Designing a nanobody against a HicA family toxin

The surface we are looking at is a patch of strands and a connecting loop on our target, an addiction module toxin of the HicA family. The binder that has to cover it is a nanobody.

Target sequence: MGRLAGFSYREVAARLKRFGFQFRRQAEGSHEIWFCPETGRYTTLPRHPGTIPEGTLRAILKQAGISVDEFLKA

Starting nanobody: QVQLVESGGGMVQPGGSLRLSCAASGFDDSFEGESWVRRAPGKGPEWVSYISGKGDIIIYADSVKGRFTISRDNAKNTLYLQMNSLKPEDTALYYCARHTGSGGRYKIYWGQGTQVTVSS

Predicted structure:
């Protein structure tokens, strides 16, 4: 539950890059489309100040195909 | 039992057009998305375009934006890539890929590829 608390946009983006994701384009609002060429998966990352809500981060990881354990070890 | 078969490749001059098709058979109705991937001589694979299963997310590589269009005909279970304003740099073996996630596991199925050659 609290394991995904306190991550900023910058911290999440840095970890997504380590998993091979790249920024591809701006979507609606503050959301960005990130894509991993090696897996063919995409995810949507909100960009705004502060921390990303835990539920939002969990959804980002599920769509990206990254487990919570893998994310935390990165 | 599952199969992806690409077609529509060939030789064209620069500025020409081709339309690639990828017919899917033997799959369940649902899938996460589909892609076109190309492999040029001496290079690794490059994701060209992606379309989600719902069709609401479409992604292009920067090198093909504005020239290529990905689409699907759901009734025919067929993925398309319309390629306009072709350049010699587009020469490659083009594969279709289907992204599945049934059973909680993500899998990618690949076709055999269709050759596109753009030269004067």

Every structure and outcome here is a computed prediction, and none has been tested in an experiment. Residues are numbered sequentially along each chain, not by an antibody scheme. All changes are in the binder, and each mutant is made from and compared with the parent, the best design so far.

Q: With I57N in CDR2 and Y106H in CDR3, does the mutant hold onto the target as well as before?

A: No, it is predicted to hold on less well. Both side chains become more polar, but neither the starting design nor the mutant can be placed reliably on the target, so contacts offer no explanation.

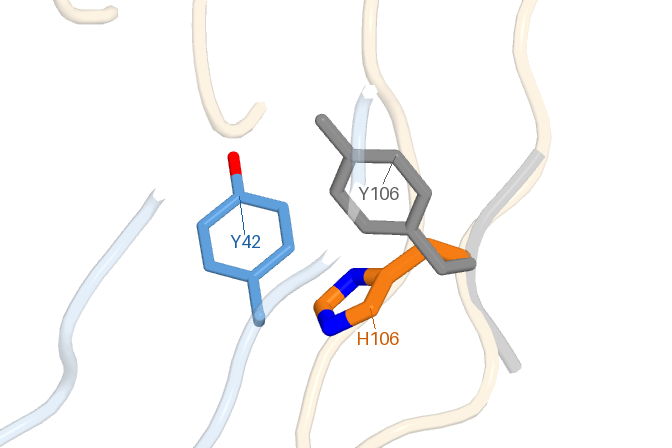
Y106H near target Tyr42, with the parent laid onto the mutant's pose, the old side chain gray, the new one orange and target residues blue. The close-ups each come from a single predicted structure, whose polar contacts are dashed; a bond that most other predictions lack is treated as absent in the text.

Q: Does I108E, in CDR3, disrupt association with the target?

A: Yes, predicted association suffers. An acid replaces a hydrophobic side chain, though without a dependable pose we cannot say what it meets.

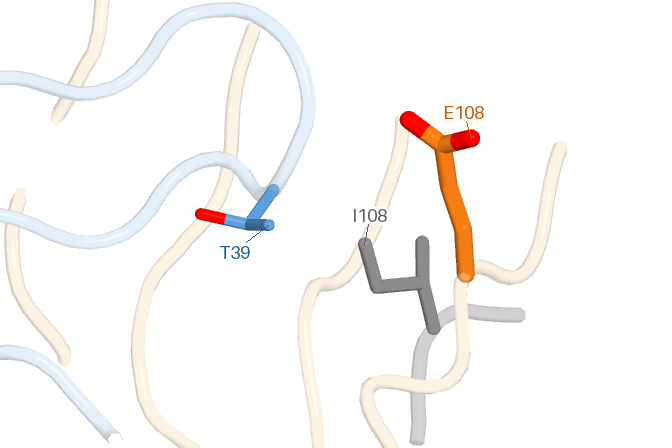
I108E beside target Thr39.

Q: Can I59E, in CDR2, be regarded as beneficial for engaging the target?

A: No, it is computed to be detrimental. Lost hydrophobic surface or added charge could be responsible, but the binder's placement remains uncertain.

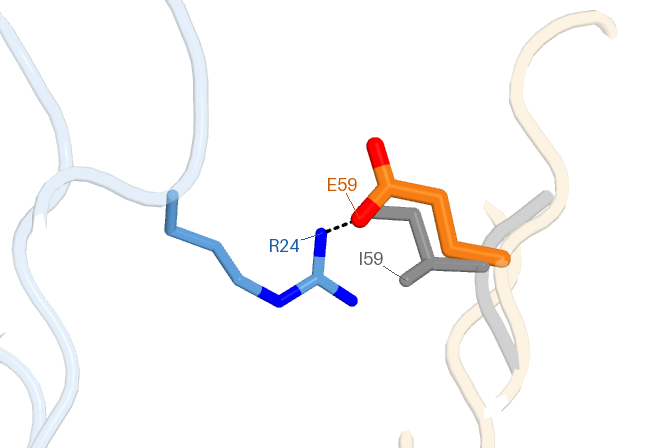
I59E near target Arg24, with the parent laid onto the mutant's pose.

Q: Is Y50K, also in CDR2, expected to increase affinity?

A: No, a decrease is expected. A broad aromatic ring gives way to a flexible, positive chain, with no trustworthy contacts to compare.

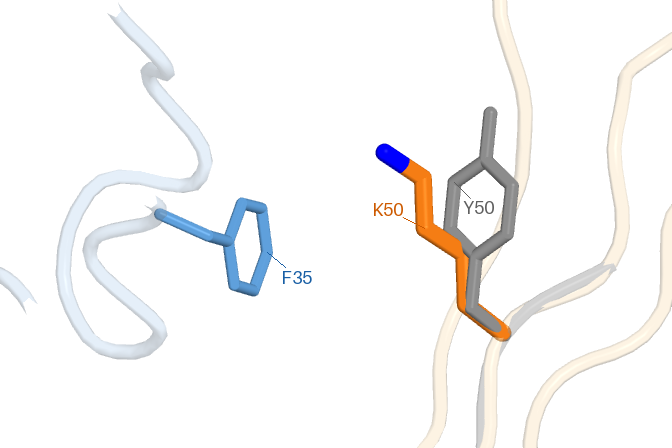
Y50K near target Phe35, with the parent laid onto the mutant's pose.

Q: If H99Q in CDR3 were the only difference from the parent, would binding remain the same?

A: No, predicted binding would decrease. Glutamine can still form hydrogen bonds, so the missing ring may matter, though no settled pose confirms this.

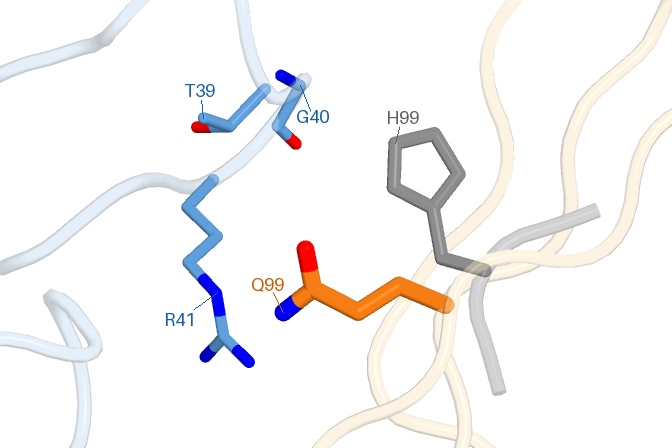
H99Q with target Thr39, Gly40 and Arg41.

Q: If we introduce Y50T and I58A, should we expect the binder to improve?

A: No, expect a decline. Both CDR2 side chains shrink and offer less surface for packing, but again the contacts are unknown.

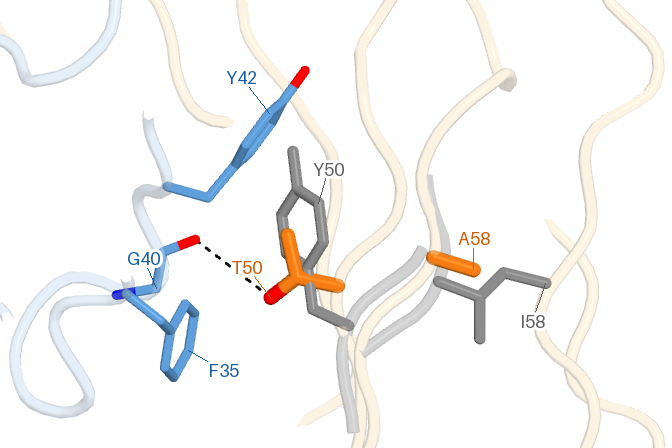
Y50T and I58A with target Phe35, Gly40 and Tyr42.

Q: Does the Y106W mutant keep its hold on the target?

A: Yes, it is predicted to hold about as well. A larger aromatic ring seems tolerated here in CDR3, but the pose stays unresolved and the change is not kept.

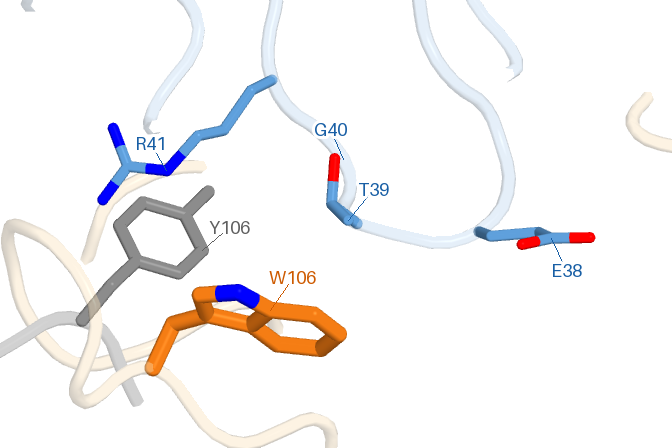
Y106W with target Glu38, Thr39, Gly40 and Arg41.

Q: Do Y50K, I58Q, Y106E and I108F together disrupt association?

A: Yes, modelled association is weakened. Y50K is unfavorable alone and may contribute, but without a reliable pose we cannot judge the other three.

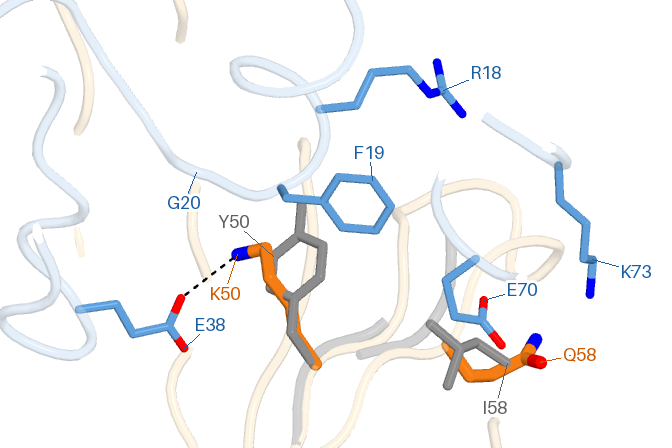
Y50K and I58Q with target Arg18, Phe19, Gly20, Glu38, Glu70 and Lys73, the parent laid onto the mutant's pose.

Q: Is I59M combined with Y106E beneficial for engagement?

A: No, the pair is predicted to be inconsequential. This mutant does have a readable pose: its Met59 lies against target Arg24, Ile33 and Phe35, and its Glu106 forms a salt bridge with target Arg41. The contacts do not explain why such plausible chemistry brings no gain. The starting design remains the parent.

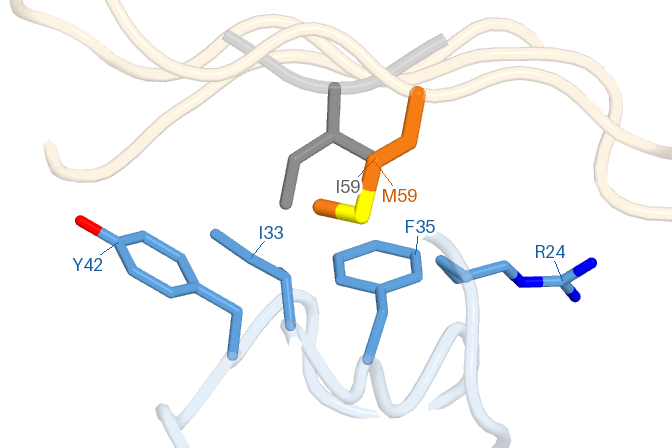
I59M with target Arg24, Ile33, Phe35 and Tyr42.

Q: Are I57V and I108K expected to increase affinity?

A: Yes, a large increase is expected, and this mutant becomes the parent. Where the start has no clear placement, binder Val57 now rests against Tyr42 on a target strand, and binder Lys108 hydrogen-bonds to the backbone of Glu38 in the target's loop. A positive side chain plausibly suits that acidic spot, which would also fit the decline with I108E. Still, the two changes arrive together and must share the credit.

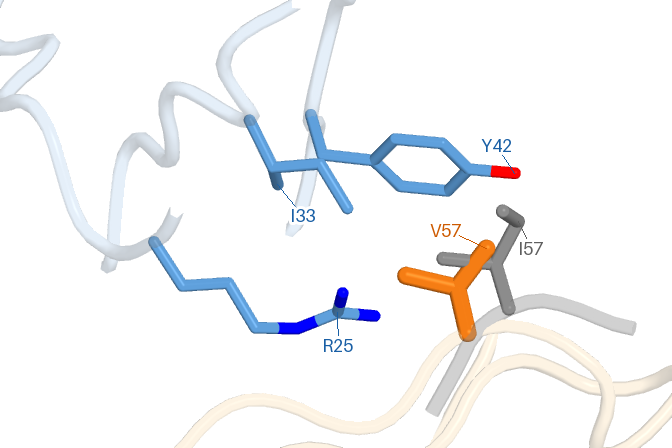
I57V with target Arg25, Ile33 and Tyr42.

Q: If V57M and K108W were the only differences from this parent, would binding remain the same?

A: No, predicted binding would fall sharply. The parent's contacts with target Tyr42 and Glu38 give way to an uncertain pose. Tryptophan lacks lysine's charged tip, and methionine may fit less neatly than branched valine, so either could be responsible.

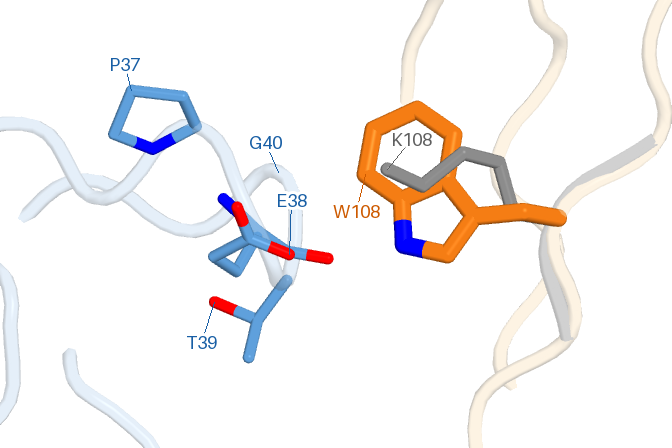
K108W with target Pro37, Glu38, Thr39 and Gly40, the mutant laid onto the parent's pose.

Q: If we introduce S35W in CDR1, with Y50L, S52M and I58S in CDR2, should we expect improvement?

A: No, expect a steep decline. In the parent, Tyr50 lies against target Phe35, Gly40 and Tyr42 and hydrogen-bonds to the Gly40 backbone, while the backbone of binder Ile58 bonds to target Arg25. Binder Ser35 and Ser52 only graze target Phe35 and Tyr42, respectively. The mutant has no dependable pose, perhaps because leucine lacks the ring and hydroxyl, or because the serines' bulky replacements crowd the interface.

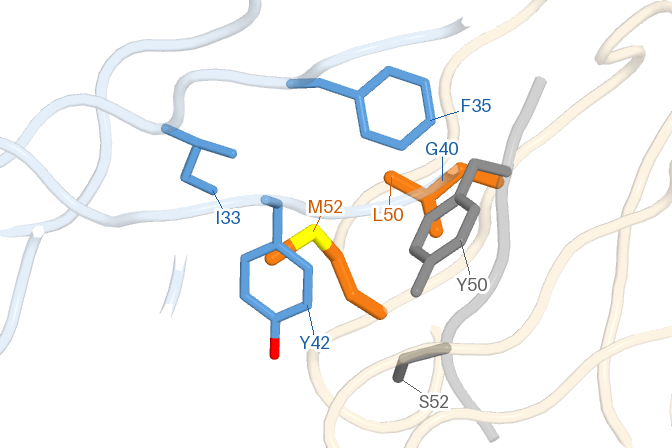
Y50L and S52M with target Ile33, Phe35, Gly40 and Tyr42.

Q: Does a mutant carrying S35V, Y50H, H99T and Y106D hold on as well as the parent?

A: No, its predicted hold is far weaker. Besides altering binder Ser35 and Tyr50 next to target Phe35, it replaces His99, which rests on target Gly40, and Tyr106, which leans on and hydrogen-bonds to target Arg41. No clear pose remains, and with three contacting rings changed at once we cannot single one out.

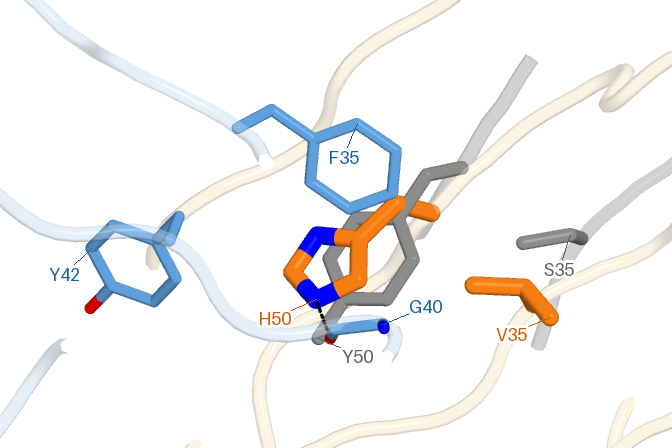
Y50H and S35V with target Phe35, Gly40 and Tyr42.

Q: Does H99Y disrupt association?

A: No, predicted association is promoted, and the change is carried forward. Binder His99 sits against target Gly40, whereas Tyr99 covers both Thr39 and Gly40 and hydrogen-bonds to the backbone of Pro37. Glycine leaves room for a ring to approach, and the longer tyrosine probably reaches more of the loop. The gain comes even though binder Tyr106 loses its hydrogen bond to target Arg41.

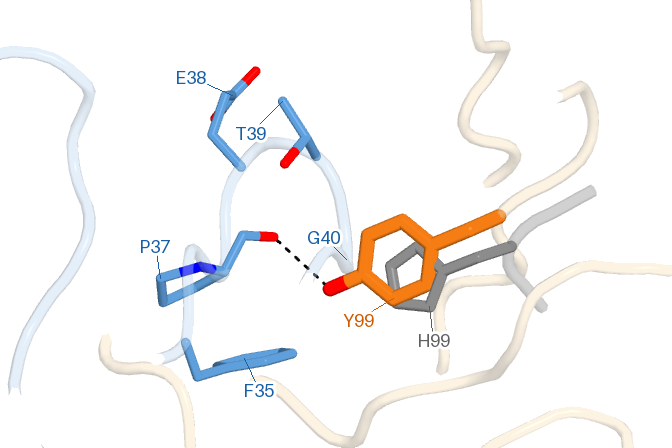
H99Y with target Phe35, Pro37, Glu38, Thr39 and Gly40.

Q: Can V57L, I58D, G101Y and Y106P together be regarded as beneficial?

A: Yes, they are predicted to benefit engagement, and all four pass into the parent. Binder Leu57 keeps valine's contact with target Tyr42 and also reaches Ile33. Where binder Ile58 now only brushes target Arg25, Asp58 makes a salt bridge and a backbone hydrogen bond to it. In CDR3, Tyr101 just reaches target Arg41, where glycine has no steady contact, and Pro106 skims target Thr39 as its predecessor does. The contacts suggest that the CDR2 pair matters more, but no mutant isolates it.

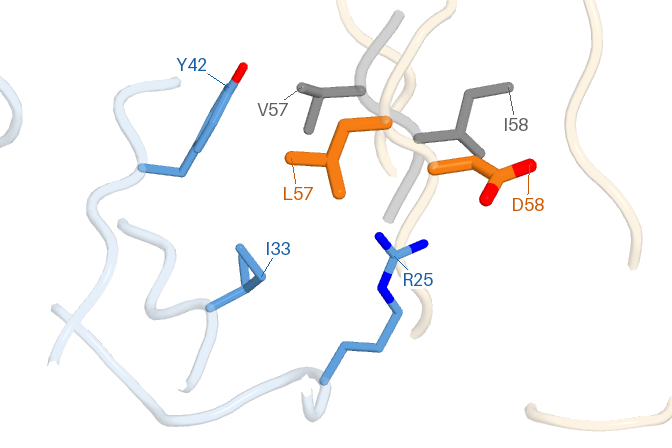
V57L and I58D with target Arg25, Ile33 and Tyr42.

Q: Is Y50R expected to increase affinity?

A: No, a large decrease is expected. Binder Tyr50 nestles against target Phe35 and Tyr42, and with arginine the binder can no longer be placed reliably. A charged chain is probably a poor partner for these two rings, which agrees with the result for Y50K.

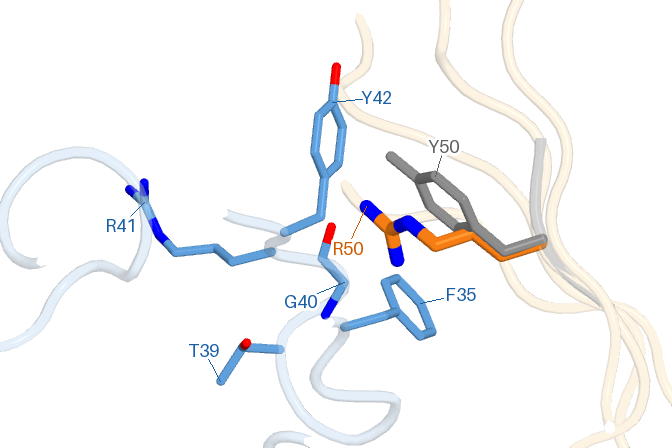
Y50R with target Phe35, Thr39, Gly40, Arg41 and Tyr42, the mutant laid onto the parent's pose.

The best design therefore carries I57L, I58D, H99Y, G101Y, Y106P and I108K. It is predicted to be far better than the start, with moderate confidence in its modelled interface.

Final sequence: QVQLVESGGGMVQPGGSLRLSCAASGFDDSFEGESWVRRAPGKGPEWVSYISGKGDLDIYADSVKGRFTISRDNAKNTLYLQMNSLKPEDTALYYCARYTYSGGRPKKYWGQGTQVTVSS

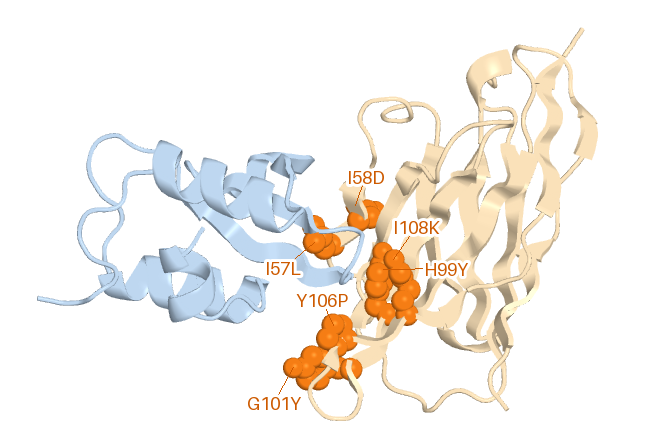
The whole final complex, with the target pale blue, the binder pale orange and side chains that differ from the start as orange spheres.

So what does this target want from a binder? Over its strands, the predictions favor aromatic and hydrophobic side chains: binder Tyr50 against target Phe35 and Tyr42, Leu57 against Ile33 and Tyr42, and Ile59 against Arg24, Arg25 and Phe35. Beside them, an acid at binder position 58 pairs with target Arg25. The unchanged framework also takes part, with Trp47 lying on target Arg24, Phe35 and Pro37, and Lys65 hydrogen-bonding to the Arg24 backbone.

Over the target's loop, the predictions favor a tyrosine at binder position 99, covering Pro37, Thr39 and Gly40, and a lysine at 108, which in the final design forms a salt bridge with Glu38. Binder position 106 appears more forgiving. The predictions argue against acids at 59 or 108, glutamine at 99 and, most consistently, replacing Tyr50, since every mutant that does so fares worse.